Antibody variants against the BolA protein from Pseudomonadota

Target sequence: MNKHLDTKNKIEQILLTWGATKVTVTDNSHLHVGHEGAKSGGGHFAVWVQSPEFNGLSRIKSHRLVYQQLNQLFTSGAIHALEVDATS

Starting antibody Fv, numbered sequentially along each chain: VH: QVQLVQSGAEVKKPGASVKVSCKASGYTFADSYINWMRQAPGQGLEWMGWIDPYDGETTYADKFQGRVTFTLDTSISTAYMELSRLRSDDTAVYYCARLNLKIFSPNVAKWGQGTLVTVSS VL: DVVMTQSPLSLPVTLGQPASISCRSSQSLQEGNGAIFFHWYLQKPGQSPQLLIFLVSRRGHGVPDRFSGSGSGTDFTLKISRVEAEDVGVYYCMQDQEDPDTFGQGTKLEIK

The two are predicted to dock like this:
């Protein structure tokens, strides 16, 4: 089984359980070569996430909310890099 | 490789302005905030504010509000900090830093080499 | 503003011995179960600061595993299990949970 597919599914499950109304996760690992995450096996993901929790927040605060929900996947090394598009 | 390269040292008189440049390379400029800090001789680090290259949004520390302006030239991936009405206690090394990551690991923070600004009569 | 208070401010250490630096925030940086935006930087003599530890306990790029970070709430600790000559410099804690970003006053580590 593709370990990045497992990570993709975990990202979706965590964010939907947290309360996101829509989540789209893209595995972009093939577009990023030569950086540390690729050497360690961590994935590069783009996440489009819709949640009322982002209403009125700056980009950095919205990004931090997403990082906070996914913190364990960063700690485990399953996610090396994350691109976020957060929409209320 | 991520690099932030700052403009050279400046000597200014009280009441003048200084504009420090910070040229970024090795990443997508719009993906990370640019923070500005300073360090007076023999002193600790002081945060001045940040600018988001994505949309130009800025936050200035209260101490510098009204005297500092952050601007961008996105065509050359460069951020600028301008400090006006300089006083002798503005003598410091000024740093730009990329602290937030969008595409790569959040553990990749990079500071510019620093720009010494000396304010003396 | 969140005040970051480091202890000690001066830390002379015998080469090869452990070292520990504390940082206390004036308010909790803990928000539920999420990440804590608390970091350690090292400024070696004549250099710009470099990231050492981010998000309390995660080592920055190229940072040796003799460096470790821990903490929660208001109390955070940096540990060096075995001090080496290249570890000399000023250590700063920093939070960017709340605006403005704030730094501790620094801990000067030197070999005695």
């Amino acid at each position: 089984m593709n370990k990045h597919l497992d990570t993709k599914n975990k990202i979706e499950q965590i964010l939907l359980t947290w309360g996101a109304t829509k989540v789209t996760v893209t595995d972009n690992s093939h577009l990023h070569v030569g950086h540390e995450g690729a050497k360690s096996g961590g994935g590069h993901f783009a996440v489009w996430v819709q949640s009322p929790e982002f209403n009125g927040l700056s980009r950095i605060k919205s990004h931090r909310l997403v990082y906070q929900q996914l913190n364990q996947l960063f700690t485990s090394g399953a996610i090396h890099a994350l691109e976020v598009d957060a929409t209320s | 490789q991520v690099q932030l390269v700052q403009s050279g040292a400046e000597v200014k008189k009280p009441g003048a302005s200084v504009k420090v440049s910070c040229k970024a390379s090795g990443y997508t400029f719009a993906d990370s905030y640019i923070n500005w800090m300073r360090q007076a001789p023999g002193q600790g680090l002081e945060w001045m504010g940040w600018i988001d290259p994505y949309d130009g949004e800025t936050t200035y520390a209260d101490k510098f509000q009204g005297r500092v302006t952050f601007t961008l030239d996105t065509s050359i991936s460069t951020a600028y900090m301008e400090l006006s009405r300089l006083r002798s206690d503005d003598t410091a090394v000024y740093y730009c830093a990329r602290l937030n990551l969008k595409i790569f690991s959040p553990n990749v923070a990079k500071w510019g080499q620093g720009t010494l600004v000396t304010v003396s009569s | 503003d969140v005040v970051m208070t480091q202890s000690p401010l001066s830390l002379p250490v015998t080469l090869g011995q452990p070292a520990s630096i504390s940082c206390r925030s004036s308010q909790s940086l803990q928000e539920g179960n999420g990440a804590i935006f608390f970091h350690w930087y090292l400024q070696k003599p004549g250099q710009s600061p470099q990231l050492l530890i981010f998000l309390v306990s995660r080592r920055g790029h190229g940072v040796p595993d003799r460096f470790s970070g821990s903490g929660s709430g208001t109390d955070f600790t940096l540990k060096i299990s075995r001090v080496e000559a290249e570890d000399v410099g000023v250590y700063y804690c920093m939070q960017d949970q709340e605006d403005p970003d704030t730094f501790g006053q620094g801990t000067k580590l030197e070999i005695k």

All structures and binding effects described here are computed predictions, not experimental measurements.

1. What does heavy F104L + light A35M do to the starting design? Prediction: The pair is predicted to stabilize the complex and is carried forward. Heavy Phe104, in CDR-H3, only grazes the target, whereas leucine packs against target Tyr67 and Phe74 and hydrogen bonds, backbone to backbone, with target Leu82. In CDR-L1, light Met35 replaces alanine's faint contact with packing along the target helix at Tyr67, Gln68, Asn71 and Phe74. Both probably bury more nonpolar surface, though their contributions cannot be separated here.

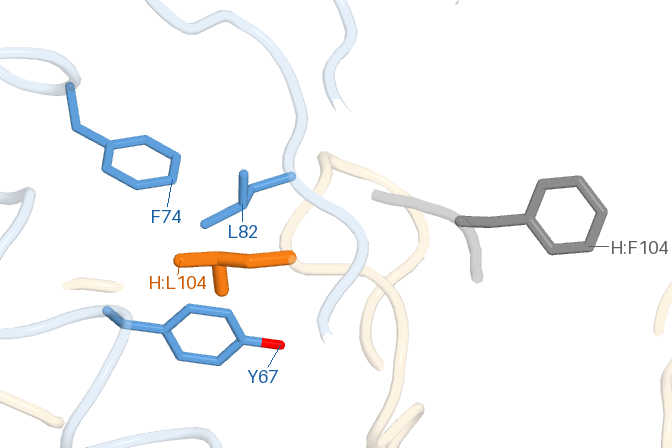
Heavy F104L near target Tyr67, Phe74 and Leu82, with the old binder overlaid on the new pose, the old side chain gray, the new one orange and target residues blue. The close-ups each come from a single predicted structure, whose polar contacts are dashed; the text follows the consensus of the predictions, so the two can differ.

2. How does heavy D52S + heavy L104V compare with the best design so far? Prediction: It is expected to destabilize the complex and is set aside. The variant has no reliable pose. Serine removes the CDR-H2 charge that pairs with target Arg59, and the shorter valine may fail to reach target Tyr67 and Phe74.

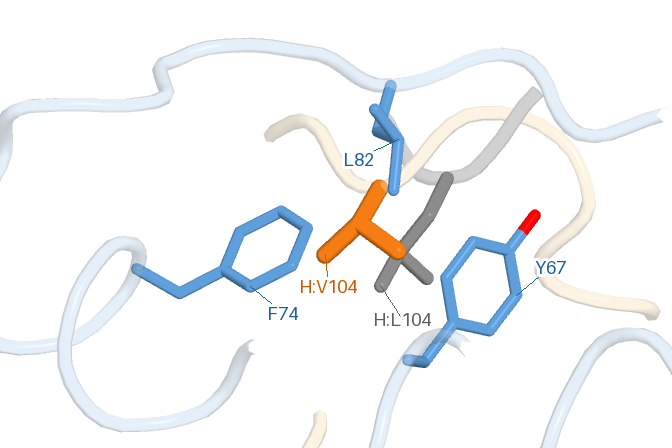
Heavy L104V beside target Tyr67, Phe74 and Leu82.

3. What follows from heavy D52W + heavy Y54V, both in CDR-H2? Prediction: A less stable complex is predicted, so neither change is kept. Heavy Asp52 forms a salt bridge with target Arg59, and heavy Tyr54 lies against the same arginine. The new contacts are uncertain, but losing both the acid and the tyrosine ring plausibly leaves that residue poorly matched.

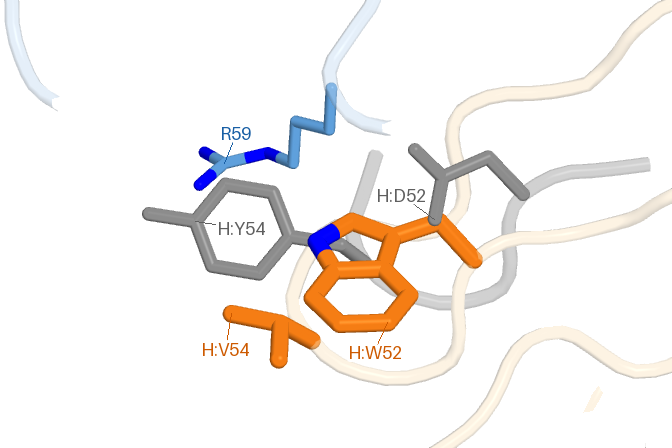
Heavy D52W + heavy Y54V around target Arg59.

4. What is the effect of heavy I103P + light M35R? Prediction: The variant is predicted to destabilize the complex greatly and is dropped. No dependable structure emerges. Proline could distort CDR-H3 where heavy Ile103 rests on target Glu83, while arginine brings a charge to the largely aromatic patch covered by light Met35. Either could be responsible.

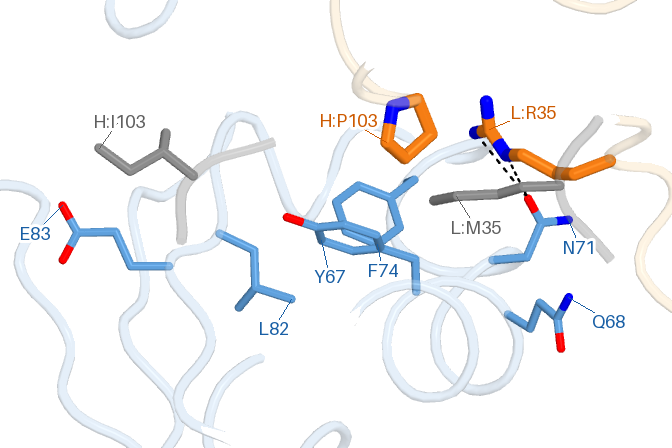
Heavy I103P + light M35R with target Tyr67, Gln68, Asn71, Phe74, Leu82 and Glu83.

5. Does heavy E57Y make a difference? Prediction: Modelled stability is essentially unchanged, and the glutamate stays. Neither side chain at this CDR-H2 position holds a lasting contact with the target, which may explain the tolerance. Heavy Lys102 gains packing against target Val84 without evident benefit.

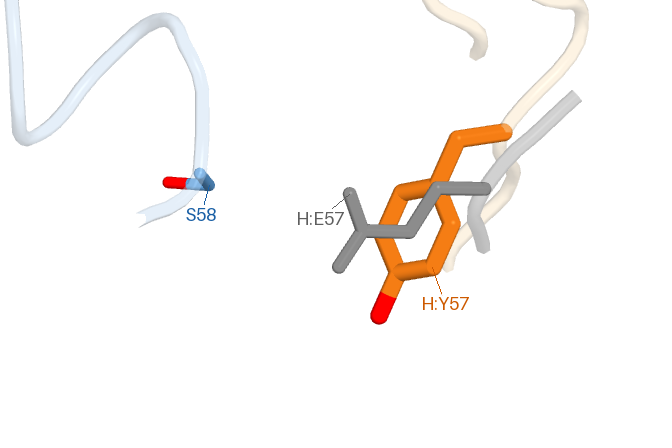
Heavy E57Y near target Ser58.

6. How does heavy L104Y + light D96W fare? Prediction: It is predicted to destabilize the complex and is not retained. Heavy Tyr104 meets target Ala81, giving up leucine's contacts with target Tyr67, Phe74 and Leu82. In CDR-L3, light Trp96 packs against target Ile60 and Arg64 but cannot make aspartate's salt bridge. Light Asp99 now pairs with that arginine, apparently without making up the losses.

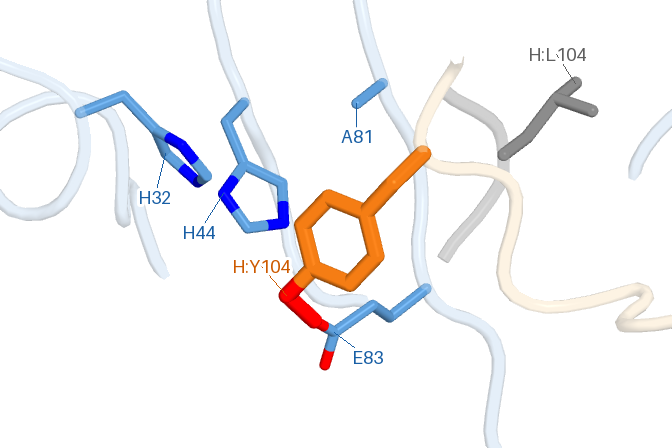
Heavy L104Y near target His32, His44, Ala81 and Glu83, with the old binder overlaid on the new pose.

7. What happens with heavy L101I + light M35R? Prediction: Strong destabilization is expected, and the variant is discarded. Heavy Leu101, in CDR-H3, packs against target Arg59 and Ile60 while its backbone bonds to target His63 and Tyr67. Isoleucine's branch near the backbone might disturb this, though the pose is too uncertain to tell. Light M35R, shared with variant 4, is also a suspect.

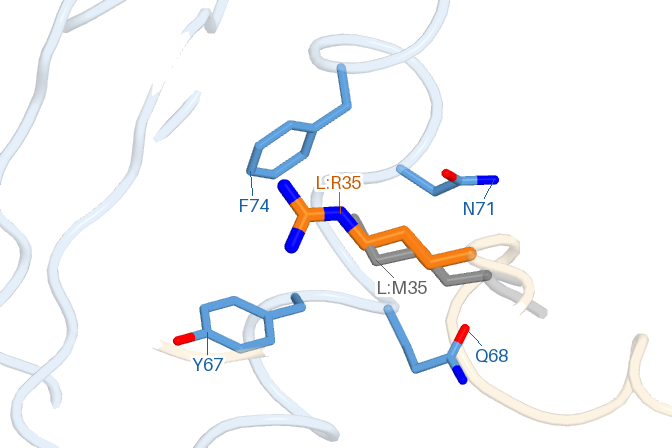
Light M35R overlaid on the earlier pose, with target Tyr67, Gln68, Asn71 and Phe74.

8. What does light F37W + light D101Y do? Prediction: It is predicted to stabilize the complex and becomes the best design so far. In CDR-L1, light Trp37 keeps phenylalanine's contact with target Arg64 and also reaches target Tyr67, probably through its broader ring. Light Tyr101, in CDR-L3, just brushes target Ile60, where aspartate has no steady contact. Heavy Lys102 gains a salt bridge with target Glu83, while light Met35 loses a backbone bond to target Gln68. Neither change can claim sole credit.

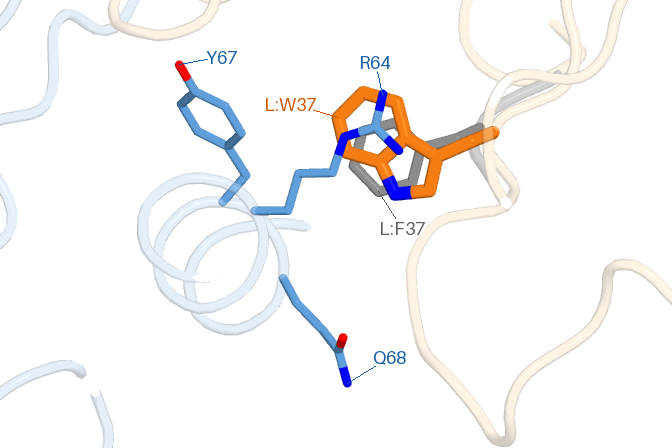
Light F37W with target Arg64, Tyr67 and Gln68.

9. What comes of heavy Y33L + heavy V108Y? Prediction: The modelled complex is more stable, and both changes are kept. Heavy Leu33, in CDR-H1, still packs against target Ile60 but lacks tyrosine's hydrogen bond to its backbone. In CDR-H3, heavy Tyr108 hydrogen bonds to target Arg64, whereas valine has no lasting partner. The new bond may outweigh the lost one, or leucine may simply fit better.

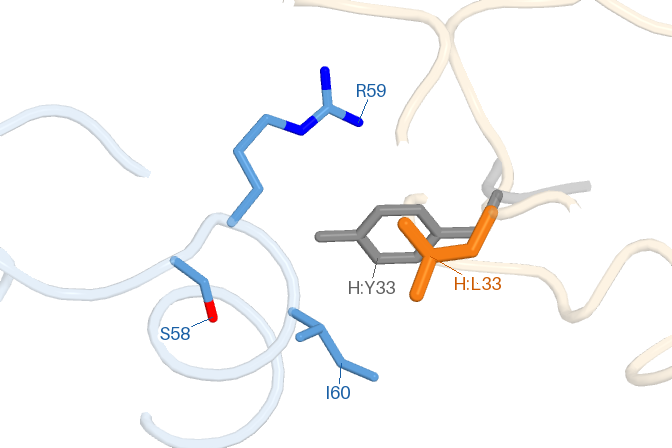
Heavy Y33L beside target Ser58, Arg59 and Ile60.

10. How does the complex respond to heavy Y54D? Prediction: This single change is predicted to stabilize it and is carried forward. Aspartate preserves tyrosine's packing against target Arg59 and adds a salt bridge, joining heavy Asp52. This charge pairing seems to outweigh losses elsewhere, including a salt bridge between heavy Lys102 and target Asp85.

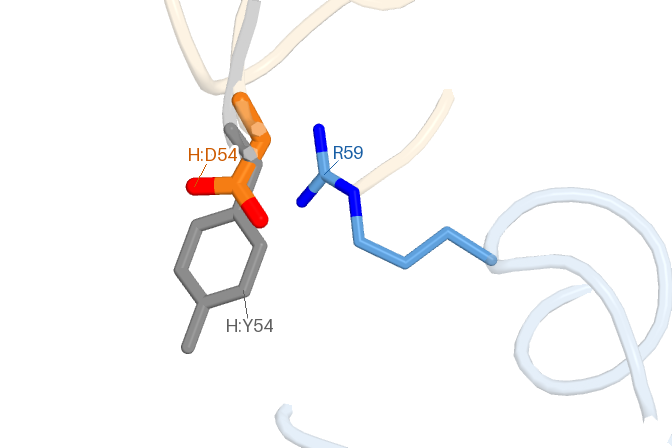
Heavy Y54D next to target Arg59.

11. What about heavy D31R + heavy L104N? Prediction: The pair is expected to destabilize the complex severely and is rejected. In CDR-H1, heavy Arg31 turns a like-charge approach to target Glu83 into a salt bridge. However, polar heavy Asn104 leaves target Tyr67, Phe74 and Leu82 for target His80, and heavy Asp54 loses its salt bridge. The new charge pair probably cannot repay the lost nonpolar anchor.

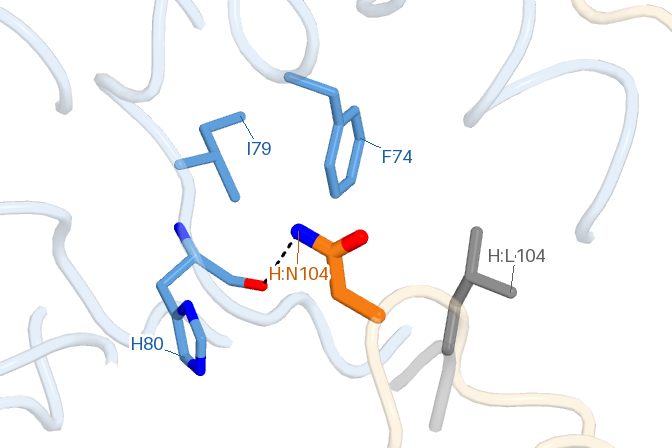
Heavy L104N near target Phe74, Ile79 and His80, with the old binder overlaid on the new pose.

12. What results from heavy S105T + heavy P106L in CDR-H3? Prediction: Computed stability falls, so neither is adopted. Threonine touches target Ala81 less closely than serine does, while leucine keeps proline's contact with target His80. The backbones of heavy Ile103 and Leu104 lose their bonds to target Tyr67, suggesting that the original pair helps shape the loop.

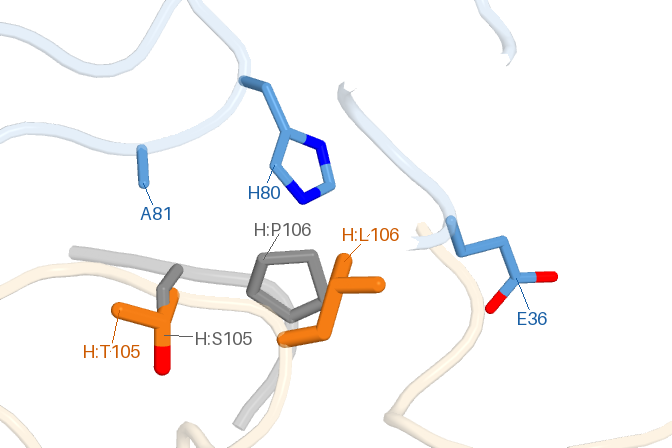
Heavy S105T + heavy P106L with target Glu36, His80 and Ala81.

13. How does heavy L104I + heavy Y108W compare? Prediction: It is predicted to destabilize the complex and is set aside. Isoleucine retains leucine's packing and the bond to target Leu82, but not the backbone bond to target Tyr67. Tryptophan, lacking tyrosine's hydroxyl, loses the bond to target Arg64. Either loss could matter.

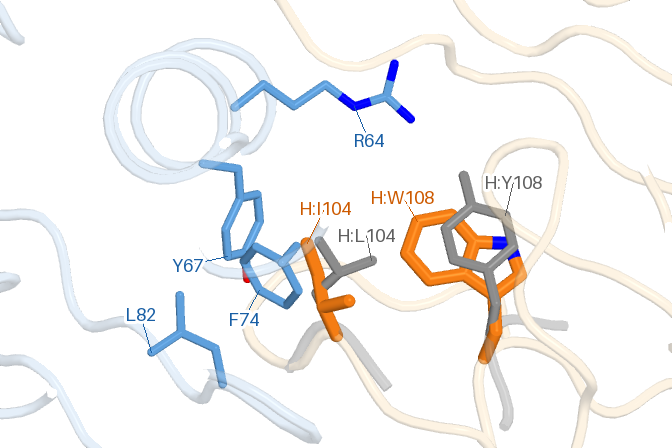
Heavy L104I + heavy Y108W with target Arg64, Tyr67, Phe74 and Leu82.

14. What is the effect of heavy L33N + light R58K? Prediction: Destabilization is expected, and the best design so far stands. Asparagine scarcely reaches target Ile60, which leucine covers. In CDR-L2, lysine keeps arginine's bond to the backbone of target Phe74 but loses the packing there and the bond to target Ile79. Arginine's broad, flat tip probably spans this site better.

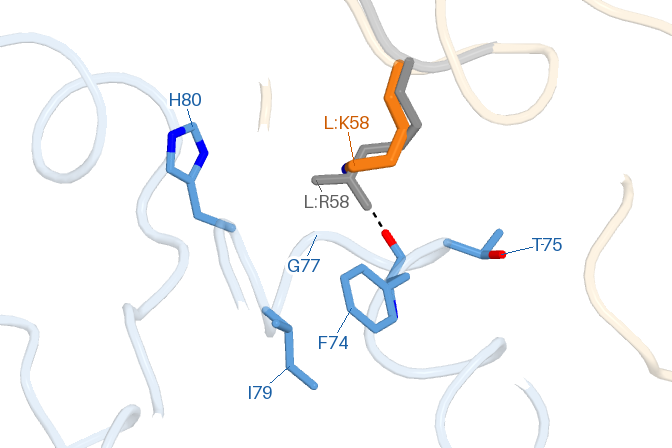
Light R58K near target Phe74, Thr75, Gly77, Ile79 and His80.

15. What does heavy L104F do alone? Prediction: Restoring phenylalanine is predicted to destabilize the complex greatly, so leucine stays. The ring settles against target Ala81, forfeiting the packing on target Tyr67 and Phe74 and the backbone pairing with target Leu82. Tyrosine behaves similarly in variant 6, suggesting that aromatic rings are too bulky for leucine's site.

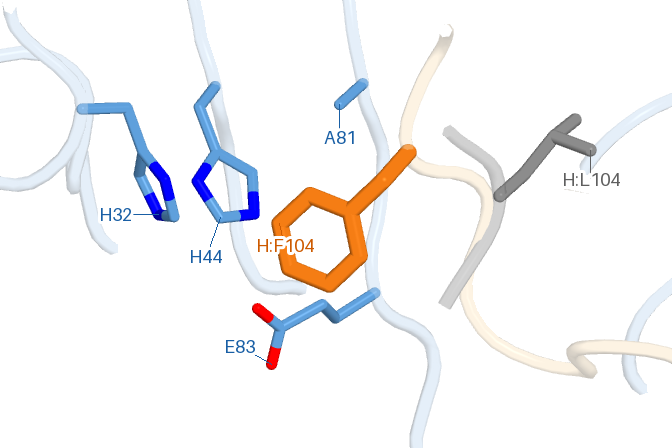
Heavy L104F near target His32, His44, Ala81 and Glu83, with the old binder overlaid on the new pose.

16. How does heavy D52E + heavy L104M fare? Prediction: A less stable complex is predicted, and the pair is dropped. Methionine reproduces leucine's contacts, but both heavy Glu52 and heavy Asp54 lack the former salt bridges to target Arg59, which pairs with heavy Asp31 instead. The longer acid is the likelier cause, although it is not tested alone.

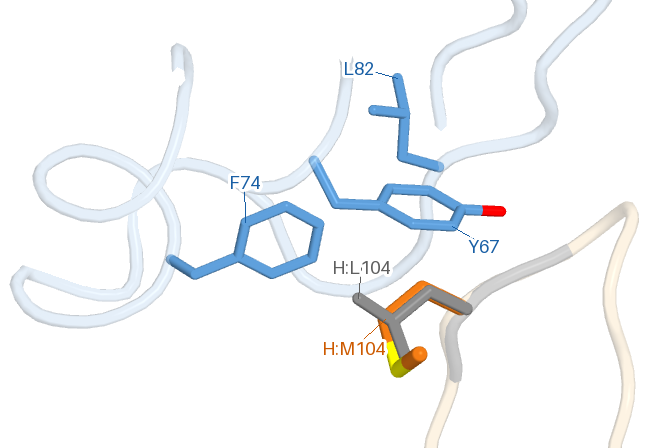
Heavy L104M beside target Tyr67, Phe74 and Leu82.

17. What follows from light W37T? Prediction: The change is expected to destabilize the complex sharply, so tryptophan remains. Threonine loses the packing against target Arg64 and Tyr67, the antibody shifts, and heavy Asp52 gives up its salt bridge with target Arg59. The large ring appears to help position both chains.

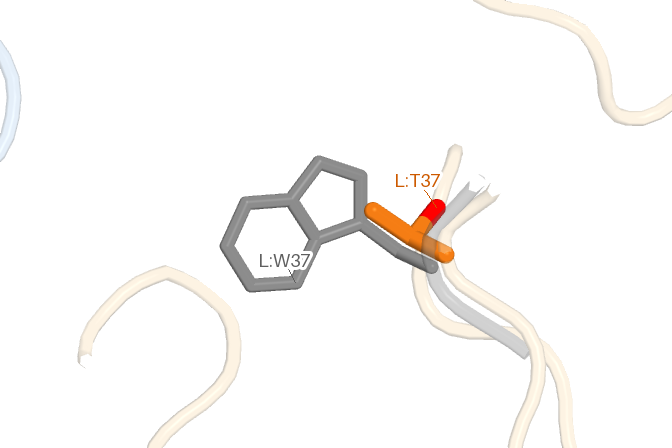
Light W37T, with the old binder overlaid on the new pose and no target residue near enough to draw.

18. What does light M35R do by itself? Prediction: A large loss of stability is predicted, and methionine is retained. Without a trustworthy pose the reason is tentative, but a charged group probably suits target Tyr67 and Phe74 less well than methionine's flexible, nonpolar chain. This change could account for variants 4 and 7, leaving the effects of their other changes unresolved.

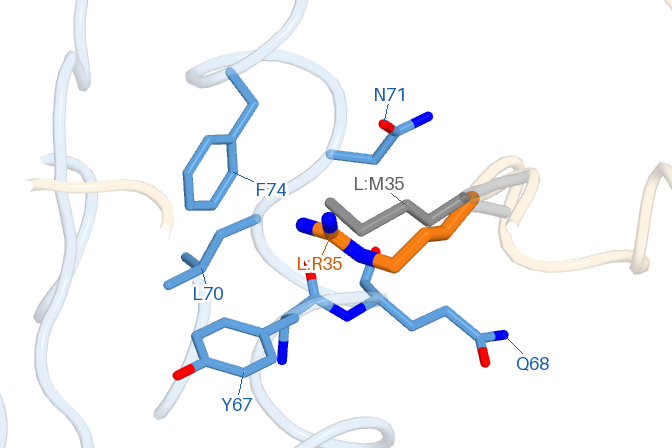
Light M35R overlaid on the earlier pose, with target Tyr67, Gln68, Leu70, Asn71 and Phe74.

The best design overall is variant 10, which carries heavy Y33L + Y54D + F104L + V108Y and light A35M + F37W + D101Y. Its interface is modelled with confidence, and its complex is predicted to be far more stable than the starting one.

Final sequence: VH: QVQLVQSGAEVKKPGASVKVSCKASGYTFADSLINWMRQAPGQGLEWMGWIDPDDGETTYADKFQGRVTFTLDTSISTAYMELSRLRSDDTAVYYCARLNLKILSPNYAKWGQGTLVTVSS VL: DVVMTQSPLSLPVTLGQPASISCRSSQSLQEGNGMIWFHWYLQKPGQSPQLLIFLVSRRGHGVPDRFSGSGSGTDFTLKISRVEAEDVGVYYCMQDQEDPYTFGQGTKLEIK

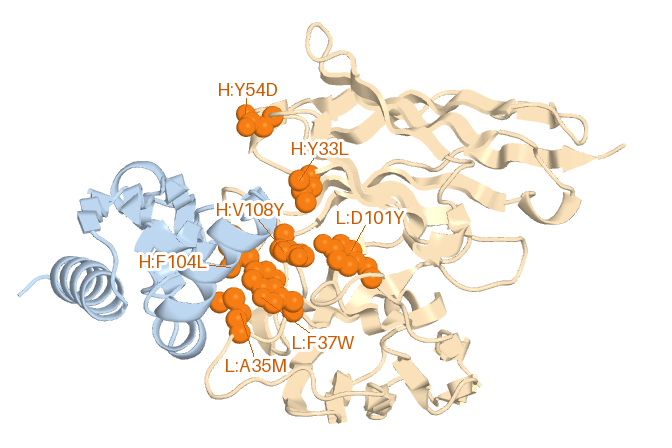
The whole final complex, with the target pale blue, the binder pale orange and side chains that differ from the start as orange spheres.

Against this target, the predictions favor nonpolar cover for the helix bearing Tyr67 and Phe74. Single changes support leucine at heavy 104, methionine at light 35 and tryptophan at light 37. CDR-H3 also pairs its backbone with the target strand at Leu82 and Val84, while heavy Lys102 meets target Glu83.

Around this core, they favor short acids at heavy 52 and 54 for target Arg59. Paired changes give less direct support to light Asp96 and heavy Tyr108 for target Arg64, a nonpolar heavy 33 for target Ile60, and light Arg58 for the target backbone at Phe74 and Ile79.

The predictions argue against an aromatic or polar side chain at heavy 104, arginine at light 35 and a small residue at light 37. They also suggest caution with changes that reshape CDR-H3 or that remove or lengthen the acid at heavy 52.